# Side-chain replacements in an antibody Fv against a bacterial CheW-like domain-containing protein

Target, a CheW-like domain-containing protein: MDNNALKDVFAKQQKQNVGEELHSDSEHIVQLIGFVVGTEEFAVPILNVKEIIKPIDFTRVPGTPNYVMGVFNLRGNVYPLINLRMKFGIPQTKQDKDTRYLVVNHNDEIAGFVIDKLTEAIRIDENQIDPIPDTFNEQENLLYGIAKQGDRLTTILRVDNLLKRNF

Starting Fv, numbered sequentially along each chain: VH: QVQLVQSGAEVKKPGSSVKVSCKASGGTFNRPEAHWVRQAPGQGLEWMGGINLRNGITDYNQRFKGRVTITADESTSTAYMELSSLRSEDTAVYYCARSPYFIPFSYLMSYWGQGTLVTVSS VL: DIVMTQTPLSLSVTPGQPASISCRSSQSLQIGEGKYALHWYLQKPGQSPQLLIYFASKRFSGVPDRFSGSGSGTDFTLKISRVEAEDVGVYYCMQAYLLPATFGQGTKLEIK

Predicted starting complex, target first:
Amino acid sequence: MDNNALKDVFAKQQKQNVGEELHSDSEHIVQLIGFVVGTEEFAVPILNVKEIIKPIDFTRVPGTPNYVMGVFNLRGNVYPLINLRMKFGIPQTKQDKDTRYLVVNHNDEIAGFVIDKLTEAIRIDENQIDPIPDTFNEQENLLYGIAKQGDRLTTILRVDNLLKRNF
Amino acid sequence: QVQLVQSGAEVKKPGSSVKVSCKASGGTFNRPEAHWVRQAPGQGLEWMGGINLRNGITDYNQRFKGRVTITADESTSTAYMELSSLRSEDTAVYYCARSPYFIPFSYLMSYWGQGTLVTVSS
Amino acid sequence: DIVMTQTPLSLSVTPGQPASISCRSSQSLQIGEGKYALHWYLQKPGQSPQLLIYFASKRFSGVPDRFSGSGSGTDFTLKISRVEAEDVGVYYCMQAYLLPATFGQGTKLEIK
């Protein structure tokens, strides 16, 4: 199986851009949803986002990795809830009014990510995405690239790897 | 090579404020977080808070609740820490420290400034 | 807040001999399988602190291989296989599991 799942998502997005008769340069445009975890800005492809909700109750499931908070019920469906602060090694803190569950989907695998704050949608040319430096090789391959937009740098996540169970 | 240069020592009266600066030079990385850590005479280290210089997002130690303000000027690669309502127990060396390039996940502080002595006396 | 307790608080070592410093946290620092939010720093006399070990066991760039870290859960150890004169200073462990980040009291290493 190809390990470039995000390139496939970007290709689908780019085909949709053409079908919507957007500006002629939109063939290279990808769209991301930006958010904060700790002091860092991250993003995922918009096509991986199912929805964004305010925190709801969840149930702890014994025997799961430390970064799995438990499961939550969304309209009758039960999904795992992932603590991104813990997954990234960012210190834990109290949730506040800006905390959200970012519900993502990759090939019908669905999970909620706890994020500190939703920021904004990002439209960017795919060639403005730089590869992850070698210094991040020890981060379980969770990072896809760095989106550059003026002075703004946003770290794009590998949603497929974030959803992968490590047993 | 990144170097962190802090502003000079200060003597302050109780009830006043101090603002310490920390300027990075010699590097091209404007993303790393900046952290402030203090050390009272003969004592250990105490984390005060941190900031991402590029987006201004902060984390604070709640022990300083409302007294510490951390800011940054990305254009000069400078972080600032302001501590208000100073008390004699705030006498300490204040260090700035920055995380390694592209390691946002761990609060690693691998580059440290020279420290700034702040003395609070009546 | 997570309390970090170091032992011993002071250590005198003959040059060339090993040294061992213990750090205990008031709660688990585990963030994943084999992953712990625990870092070690050295503050040499008259200097700012410097990073030695991160994630309990990983050596930072430029740190000699005589330094090693181990441990799990709440109990962590920094070892120096052969102490050298340049290793004198105060060693701190730090947790990055829960805000605020907190340090141990420090362990002063001296040469006999």
């Amino acid at each position: 199986m190809d390990n470039n799942a995000l390139k496939d998502v970007f290709a689908k997005q780019q085909k949709q851009n053409v079908g919507e008769e957007l500006h002629s340069d939109s063939e290279h445009i990808v769209q991301l949803i930006g958010f904060v975890v700790g002091t860092e800005e991250f993003a995922v492809p918009i096509l991986n986002v199912k929805e964004i909700i305010k925190p709801i109750d969840f149930t702890r499931v014994p025997g799961t990795p430390n970064y799995v908070m438990g499961v939550f019920n969304l309209r009758g469906n039960v999904y795992p809830l992932i603590n991104l602060r813990m997954k990234f090694g960012i210190p834990q803190t109290k949730q506040d009014k800006d905390t959200r569950y970012l519900v993502v989907n990759h090939n019908d695998e669905i999970a909620g990510f706890v994020i500190d704050k939703l920021t904004e949608a990002i439209r960017i040319d795919e060639n403005q995405i730089d590869p992850i430096p070698d210094t991040f090789n020890e981060q379980e391959n969770l990072l896809y690239g760095i989106a550059k937009q003026g002075d703004r740098l946003t770290t794009i996540l590998r949603v497929d790897n974030l959803l992968k169970r490590n047993f | 090579q990144v170097q962190l240069v802090q502003s000079g020592a200060e003597v302050k009266k109780p009830g006043s404020s101090v603002k310490v600066s920390c300027k990075a030079s010699g590097g091209t990385f404007n993303r790393p977080e900046a952290h402030w850590v203090r050390q009272a005479p003969g004592q250990g280290l105490e984390w005060m808070g941190g900031i991402n210089l590029r987006n201004g997002i902060t984390d604070y130690n709640q022990r300083f609740k409302g007294r510490v303000t951390i800011t940054a000027d990305e254009s000069t690669s400078t972080a600032y820490m302001e501590l208000s309502s100073l008390r004699s127990e705030d006498t300490a060396v204040y260090y700035c420290a920055r995380s390694p390039y592209f390691i946002p996940f761990s609060y690693l502080m691998s580059y440290w400034g020279q420290g700034t002595l702040v003395t609070v006396s009546s | 807040d997570i309390v970090m307790t170091q032992t011993p608080l002071s250590l005198s070592v003959t040059p060339g001999q090993p040294a061992s410093i213990s750090c205990r946290s008031s709660q688990s620092l585990q963030i994943g399988e084999g992953k712990y939010a625990l870092h070690w720093y050295l503050q040499k006399p008259g200097q700012s602190p410097q990073l030695l070990i991160y994630f309990a066991s990983k050596r930072f760039s430029g740190v000699p291989d005589r330094f090693s870290g181990s441990g799990s859960g709440t109990d962590f150890t920094l070892k120096i296989s052969r102490v050298e004169a340049e290793d004198v200073g105060v060693y701190y462990c730090m947790q990055a599991y829960l805000l605020p980040a907190t340090f141990g009291q420090g362990t002063k290493l001296e040469i006999k």

All structures and binding effects here are evaluated in silico rather than measured.

## The CDR1 and CDR3 loops

Trial 1. In the VH R31->W + VH S106->T + VL Q30->Y variant, predicted recognition of the target is poorer than in the starting Fv. VH R31 forms a salt bridge with target E40 and rests against target L153, whereas tryptophan finds no stable partner. VH T106 moves closer to target G89, VL Y30 stays on target N66, and the pose shifts. Losing the charge pair is a plausible cost. The starting Fv remains the parent sequence, the one on which the next trial builds.

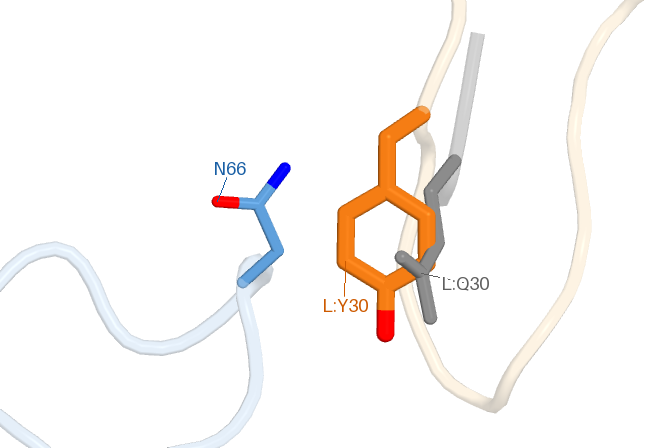
VL Q30->Y beside target N66, with the old side chain gray, the new one orange and the target blue. These views use one predicted model apiece and draw its polar contacts as dashes; some don't hold up in repeat predictions, and the text doesn't count them.

Trial 2. For VH F102->L + VL K58->N + VL Y97->H, the predicted outcome is a loss of affinity. VH L102 settles against target F136 and I146, which phenylalanine only grazes, and VL N58 gives up a faint contact with target E138. VL H97 keeps the main-chain hydrogen bond to target Q92 but loses tyrosine's packing on target M86. The smaller, more polar ring may suit methionine less well.

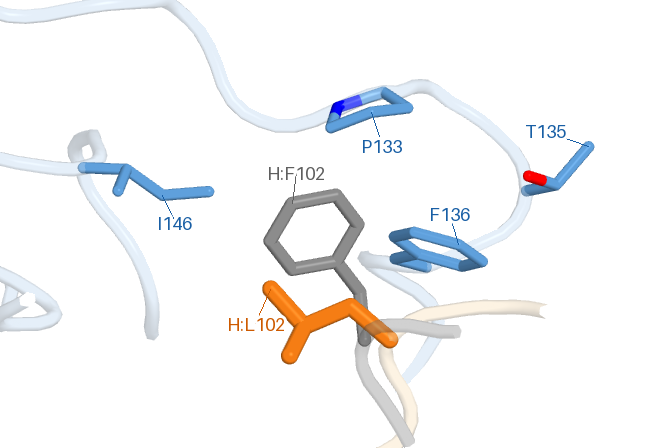
VH F102->L among target P133, T135, F136 and I146.

Trial 3. Were the binder to take on VH I103->L + VH P104->M + VL L98->Y, the expected result would be improved binding. The pose shifts and both VH positions leave target F136: VH L103 meets the hydrophobic cluster of target F42, F88 and L143, while VH M104 reaches target Q139. VL Y98 keeps leucine's contact with target Q92, extends to target T93 and hydrogen-bonds to the backbone of target K94. Nonpolar burial and the added hydrogen bond could both contribute. All three replacements enter the parent sequence.

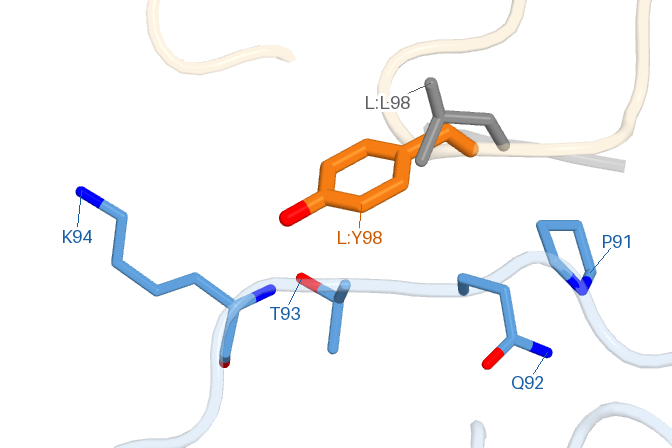
VL L98->Y along target P91, Q92, T93 and K94.

Trial 4. If VL Q30->Y + VL I31->H is introduced, binding is predicted to weaken. VL Y30 lies against target N66 as glutamine does. VL I31 packs against target M86, but histidine lies on target G89 instead. Trading a hydrophobic side-chain pairing for contact with a glycine may explain the loss, and neither replacement is kept.

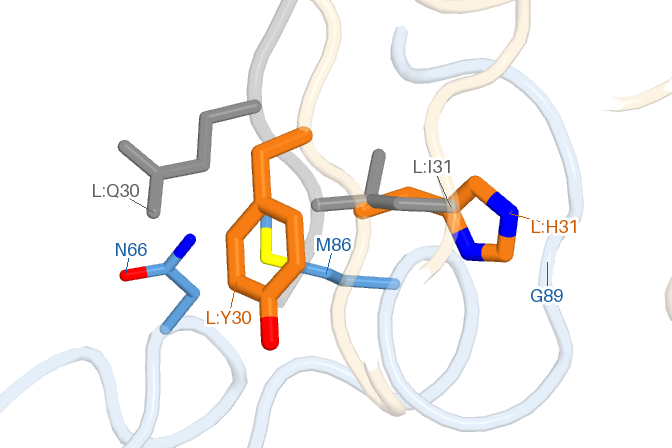
VL Q30->Y + VL I31->H with target N66, M86 and G89.

## The VH loops and CDR-L3

Trial 5. In summary, VH E33->H + VH F105->Y is a predicted improvement. VH E33 only brushes target T39, whereas histidine hydrogen-bonds to target T39 and E40 and removes a negative charge from an acidic neighborhood. VH Y105 stays peripheral, like phenylalanine, lightly touching target N137 and now E138. Elsewhere, VL K35 gains a salt bridge with target E138. Histidine offers the clearer chemical explanation, though its effect is not isolated. Both replacements join the parent sequence.

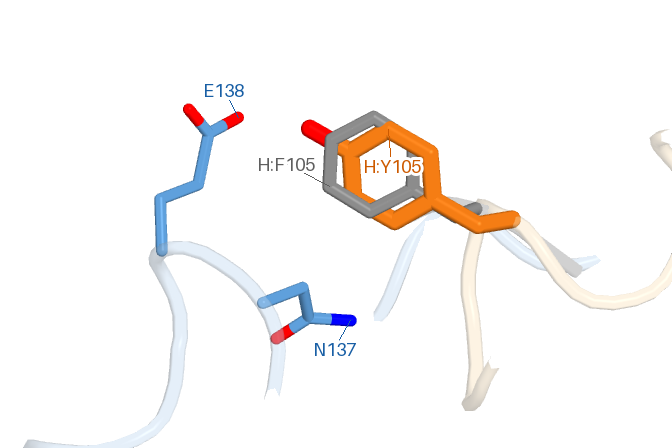
VH F105->Y near target N137 and E138.

Trial 6. Modelled binding of the VH D59->W + VH Y105->N + VL Y98->N variant shows a large loss relative to the parent sequence. VH D59 pairs with target R85, and tryptophan exchanges that salt bridge for packing on target T39. The short VL N98 no longer reaches target T93 or the backbone of target K94, and VH N105 loses its light hold on the target. Weakening separate parts of the interface together may account for the size of the drop.

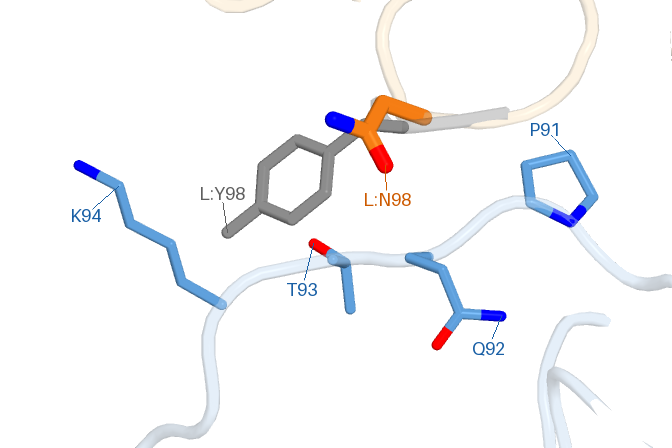
VL Y98->N beside target P91, Q92, T93 and K94.

Trial 7. In the VH I57->T + VH L103->F variant, computed recognition is far poorer than in the parent sequence. VH I57 spans target V36 and T39, while the smaller, polar threonine retains only the latter. VH F103 keeps target F42 and F88 and adds target E40 and L143, so a wider footprint is no guarantee of a gain. The lost valine contact may matter, as may a bulky ring beside a carboxylate.

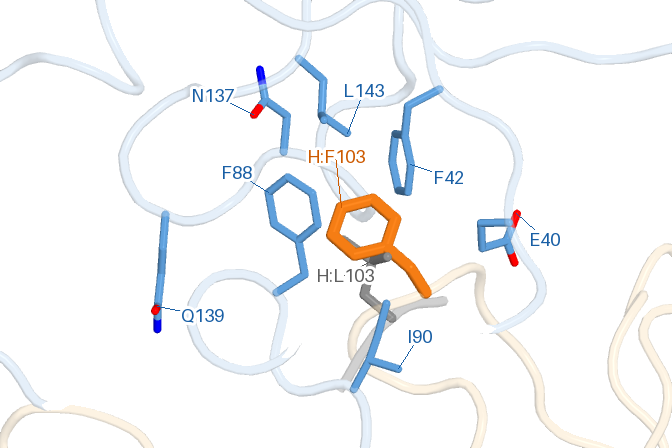
VH L103->F among target E40, F42, F88 and L143.

Trial 8. For VH F102->G + VL A96->S + VL Y98->E, the predicted outcome is essentially unchanged affinity. Glycine gives up the packing of VH F102 on target E40, F136 and L143, leaving a trace of contact with target F136. VL E98 holds only target Q92, and VL S96, like alanine, skims target P91. VH L103 picks up target E40, but the contacts do not explain why so much loss is tolerated. The parent sequence stands.

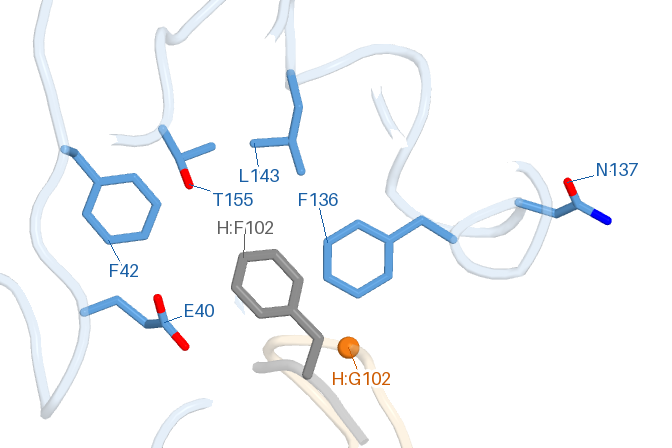
VH F102->G with target E40, F136 and L143.

## Around target T39, E40 and P91

Trial 9. Were the binder to adopt VH H33->N + VH N55->L, a loss of binding would be expected. VH N33 still hydrogen-bonds to target T39 but not to target E40. VH L55 cannot reproduce asparagine's bond to the backbone of target T39 and instead sets a nonpolar group against target E40. This polar patch appears to be less well satisfied, and the salt bridge from VL K35 to target E138 also disappears.

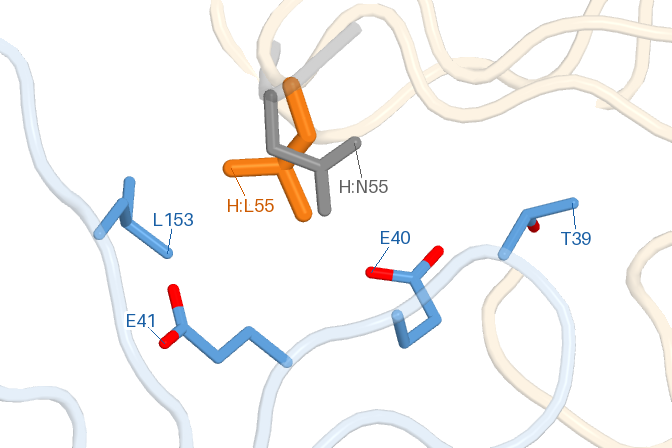
VH N55->L near target T39, E40, E41 and L153.

Trial 10. If VH H33->E + VH T58->Y + VL Q30->S is introduced, modelled binding weakens. VH E33 keeps a hydrogen bond to target T39, but places a negative charge near target E40, where histidine makes a bond. VH Y58 remains at the margin of target T39, and VL S30 adds a hydrogen bond to target N66. Charge repulsion is the likeliest reading, in agreement with trial 5.

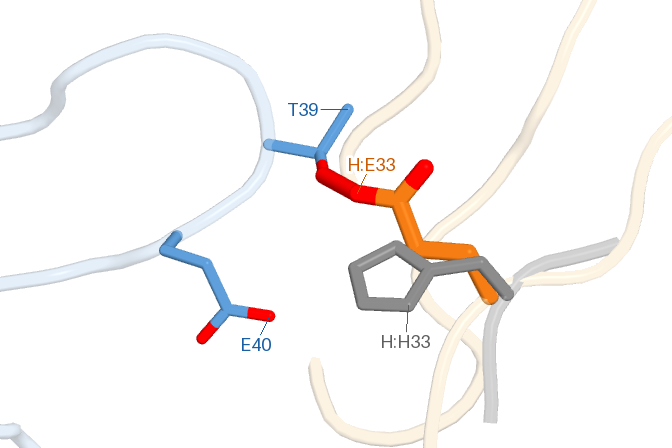
VH H33->E beside target T39 and E40.

Trial 11. Computed binding for the VH T58->Y + VL K35->Y + VL L99->Y variant falls below that of the parent sequence. VL Y35 cannot maintain lysine's salt bridge with target E138. VL Y99 preserves the main-chain bond to target Q92 and the packing on target T93, but loses target P91. VH Y58 again adds little, and VH H33 loses its bond to target T39. Any of these losses could contribute.

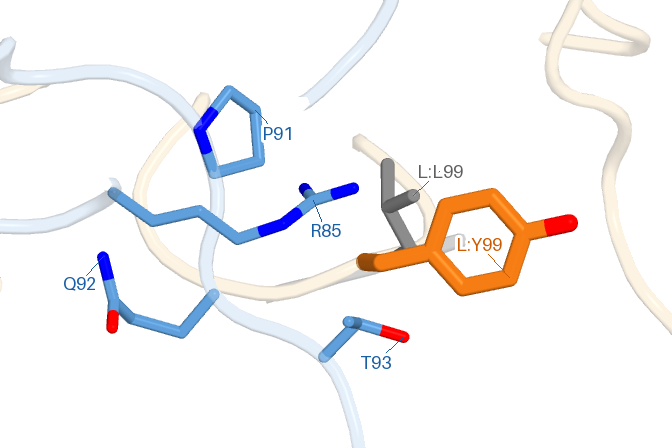
VL L99->Y with target R85, P91, Q92 and T93.

Trial 12. In summary, VH I57->S + VL A96->W is a large predicted setback. VH S57 keeps target T39 and loses target V36, just as threonine does. VL W96 presses against target P91, which alanine hardly reaches, while VL Y98 loses its bond to target K94 and VL L99 leaves target T93. The big indole may displace its neighbors in the loop, compounding the loss of hydrophobic contact in VH.

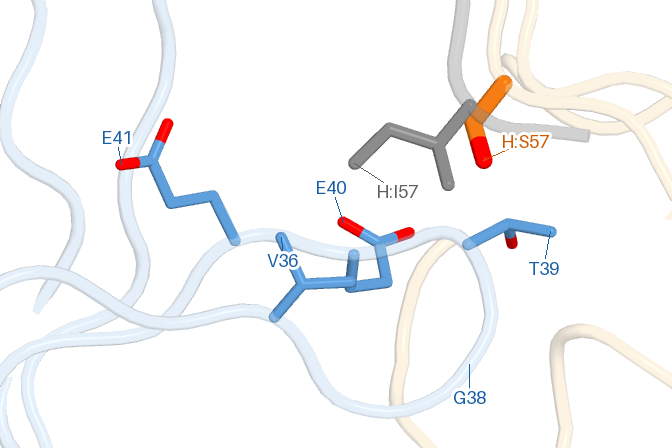
VH I57->S near target V36, G38, T39 and E40.

Trial 13. In the VH N52->Y + VL Q30->L variant, predicted recognition is poorer than in the parent sequence. VH N52 hydrogen-bonds to target E40 and the backbone of target T39, whereas tyrosine merely leans on target T39. VL L30 retains the bond to target N66, which uses the binder's main chain. The contacts therefore suggest that the missing amide of VH N52 is the main cost.

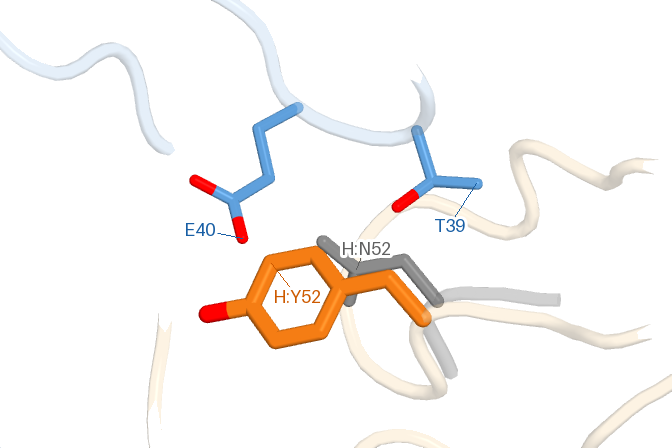
VH N52->Y beside target T39 and E40.

## CDR-H3 and the surrounding loops

Trial 14. For VH M104->T + VH Y107->V + VL A96->L, the predicted outcome is lower affinity. In the parent sequence, VH M104 lies across target F88, G89 and Q139. Threonine keeps the main-chain bond to target F88 but swaps that packing for hydrogen bonds to target F88 and Q139. VH V107, like tyrosine, contacts target P91, and VL L96 now does too. The new polar bonds may not repay the nonpolar surface given up.

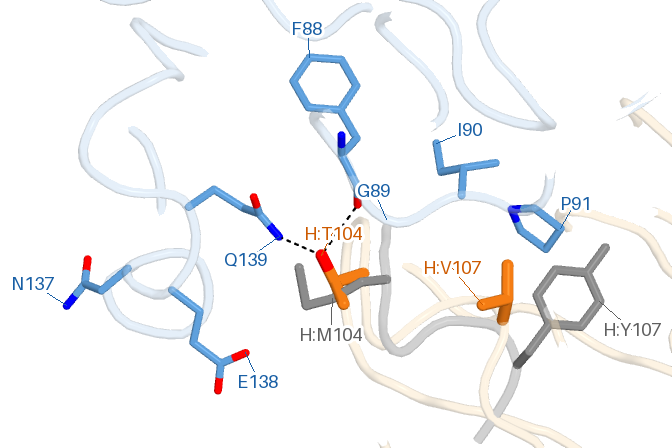
VH M104->T + VH Y107->V with target F88, G89, P91 and Q139.

Trial 15. Were the binder to carry VH H33->R + VH L103->N, the expected result would be weaker binding. VH N103 abandons target F42 and F88 for a hydrogen bond to target N137, consistent with an amide being a poor partner for an aromatic patch. VH R33 holds target T39 but, despite its positive charge, forms no salt bridge to replace histidine's bond with target E40. Either replacement could be responsible.

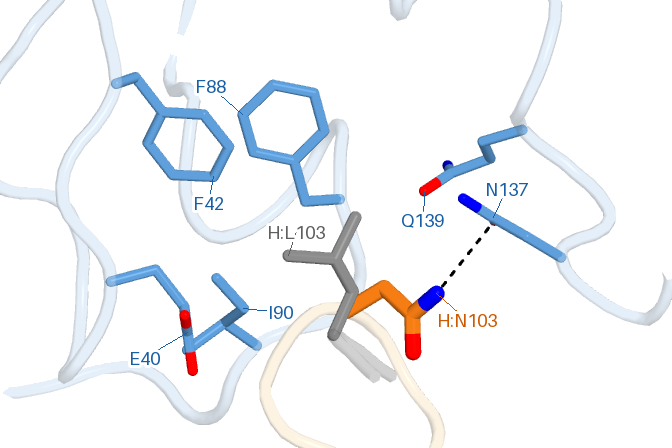
VH L103->N among target F42, F88 and N137.

Trial 16. If VH H33->F + VH T58->K + VH Y107->W is introduced, binding is predicted to stay about the same. VH F33 trades histidine's hydrogen bonds for packing on target T39, VH K58 drifts out of marginal contact, and VH W107 covers target P91 as tyrosine does. New contacts from VH F102 to target F42 and from VH L103 to target I90 may offset the missing bonds. These replacements are not carried forward.

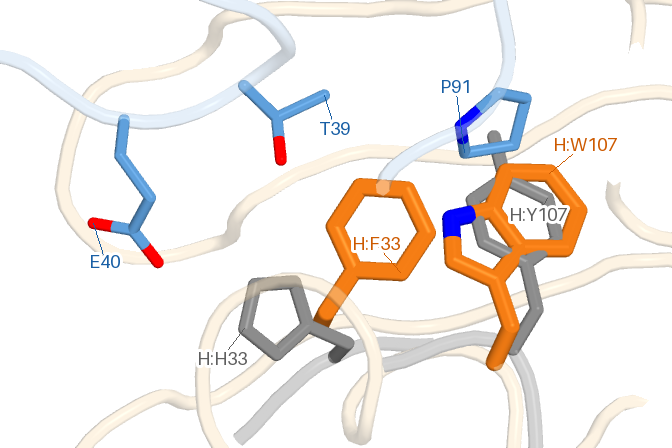
VH H33->F + VH Y107->W with target T39, E40 and P91.

Trial 17. Modelled binding of the VH I57->L + VH Y105->V + VL Y97->L variant is far below that of the parent sequence. VH L57 still touches target V36 and T39, so any cost there would have to be subtler, perhaps one of shape. VH V105 loses its faint contacts. VL L97 keeps the main-chain bond to target Q92 but leaves target M86, and neighboring VL Y98 releases target T93 and K94. A loosened CDR-L3 is a plausible cause.

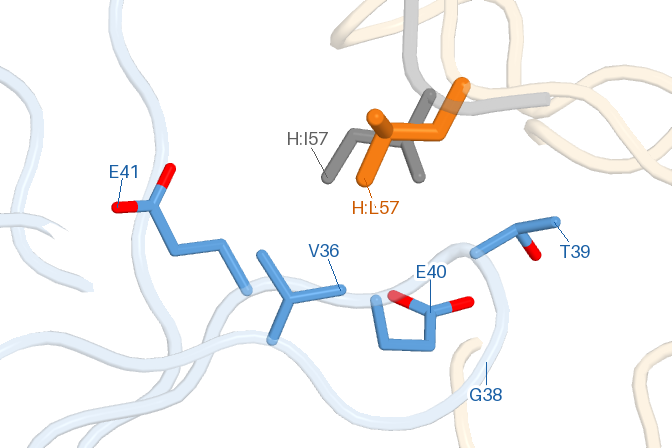
VH I57->L near target V36, G38, T39 and E40.

## The whole interface

The best design is the parent sequence from trial 5, which carries VH E33->H + VH I103->L + VH P104->M + VH F105->Y + VL L98->Y and is predicted to bind far better than the starting Fv.

Final sequence: VH: QVQLVQSGAEVKKPGSSVKVSCKASGGTFNRPHAHWVRQAPGQGLEWMGGINLRNGITDYNQRFKGRVTITADESTSTAYMELSSLRSEDTAVYYCARSPYFLMYSYLMSYWGQGTLVTVSS VL: DIVMTQTPLSLSVTPGQPASISCRSSQSLQIGEGKYALHWYLQKPGQSPQLLIYFASKRFSGVPDRFSGSGSGTDFTLKISRVEAEDVGVYYCMQAYYLPATFGQGTKLEIK

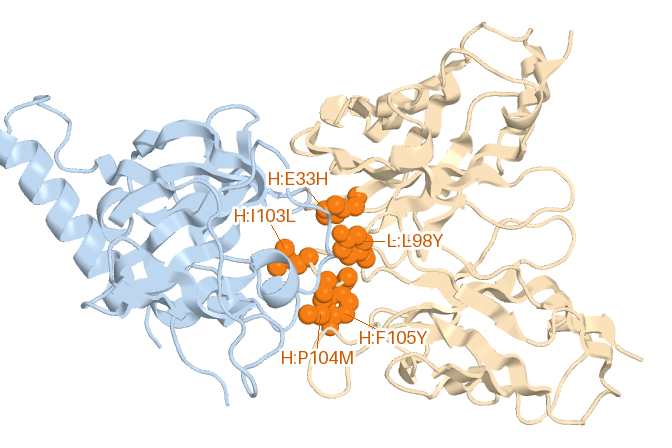
The final complex, with the target pale blue, the binder pale orange and the side chains that differ from the start as orange spheres.

Because every trial combines replacements, preferences at single positions are inferences. Around target T39 and E40, the predictions favor a positive charge at VH R31 and hydrogen-bonding groups at VH H33, N52 and N55, although VH F33 is tolerated in one combination. Beside target V36 they favor VH I57: every variant that replaces it fares far worse, even with leucine. Salt bridges from VH D59 to target R85 and from VL K35 to target E138 also appear worth keeping.

On the nonpolar surface, the predictions favor aliphatic VH L103 against target F42 and F88, flexible VH M104 across target F88 and G89, and an aromatic ring at VH 107 over target P91. VL I31 and VL Y97 cover target M86, while the main chain at VL Y97 and VL L99 pairs with that of target Q92. VL Y98 extends this contact to target K94, though a variant lacking both it and VH F102 holds level.

The predictions argue against placing an acid next to target E40, putting polar side chains on the hydrophobic patches, replacing the CDR-H2 asparagines with larger hydrophobic residues, or adding bulk at VL A96.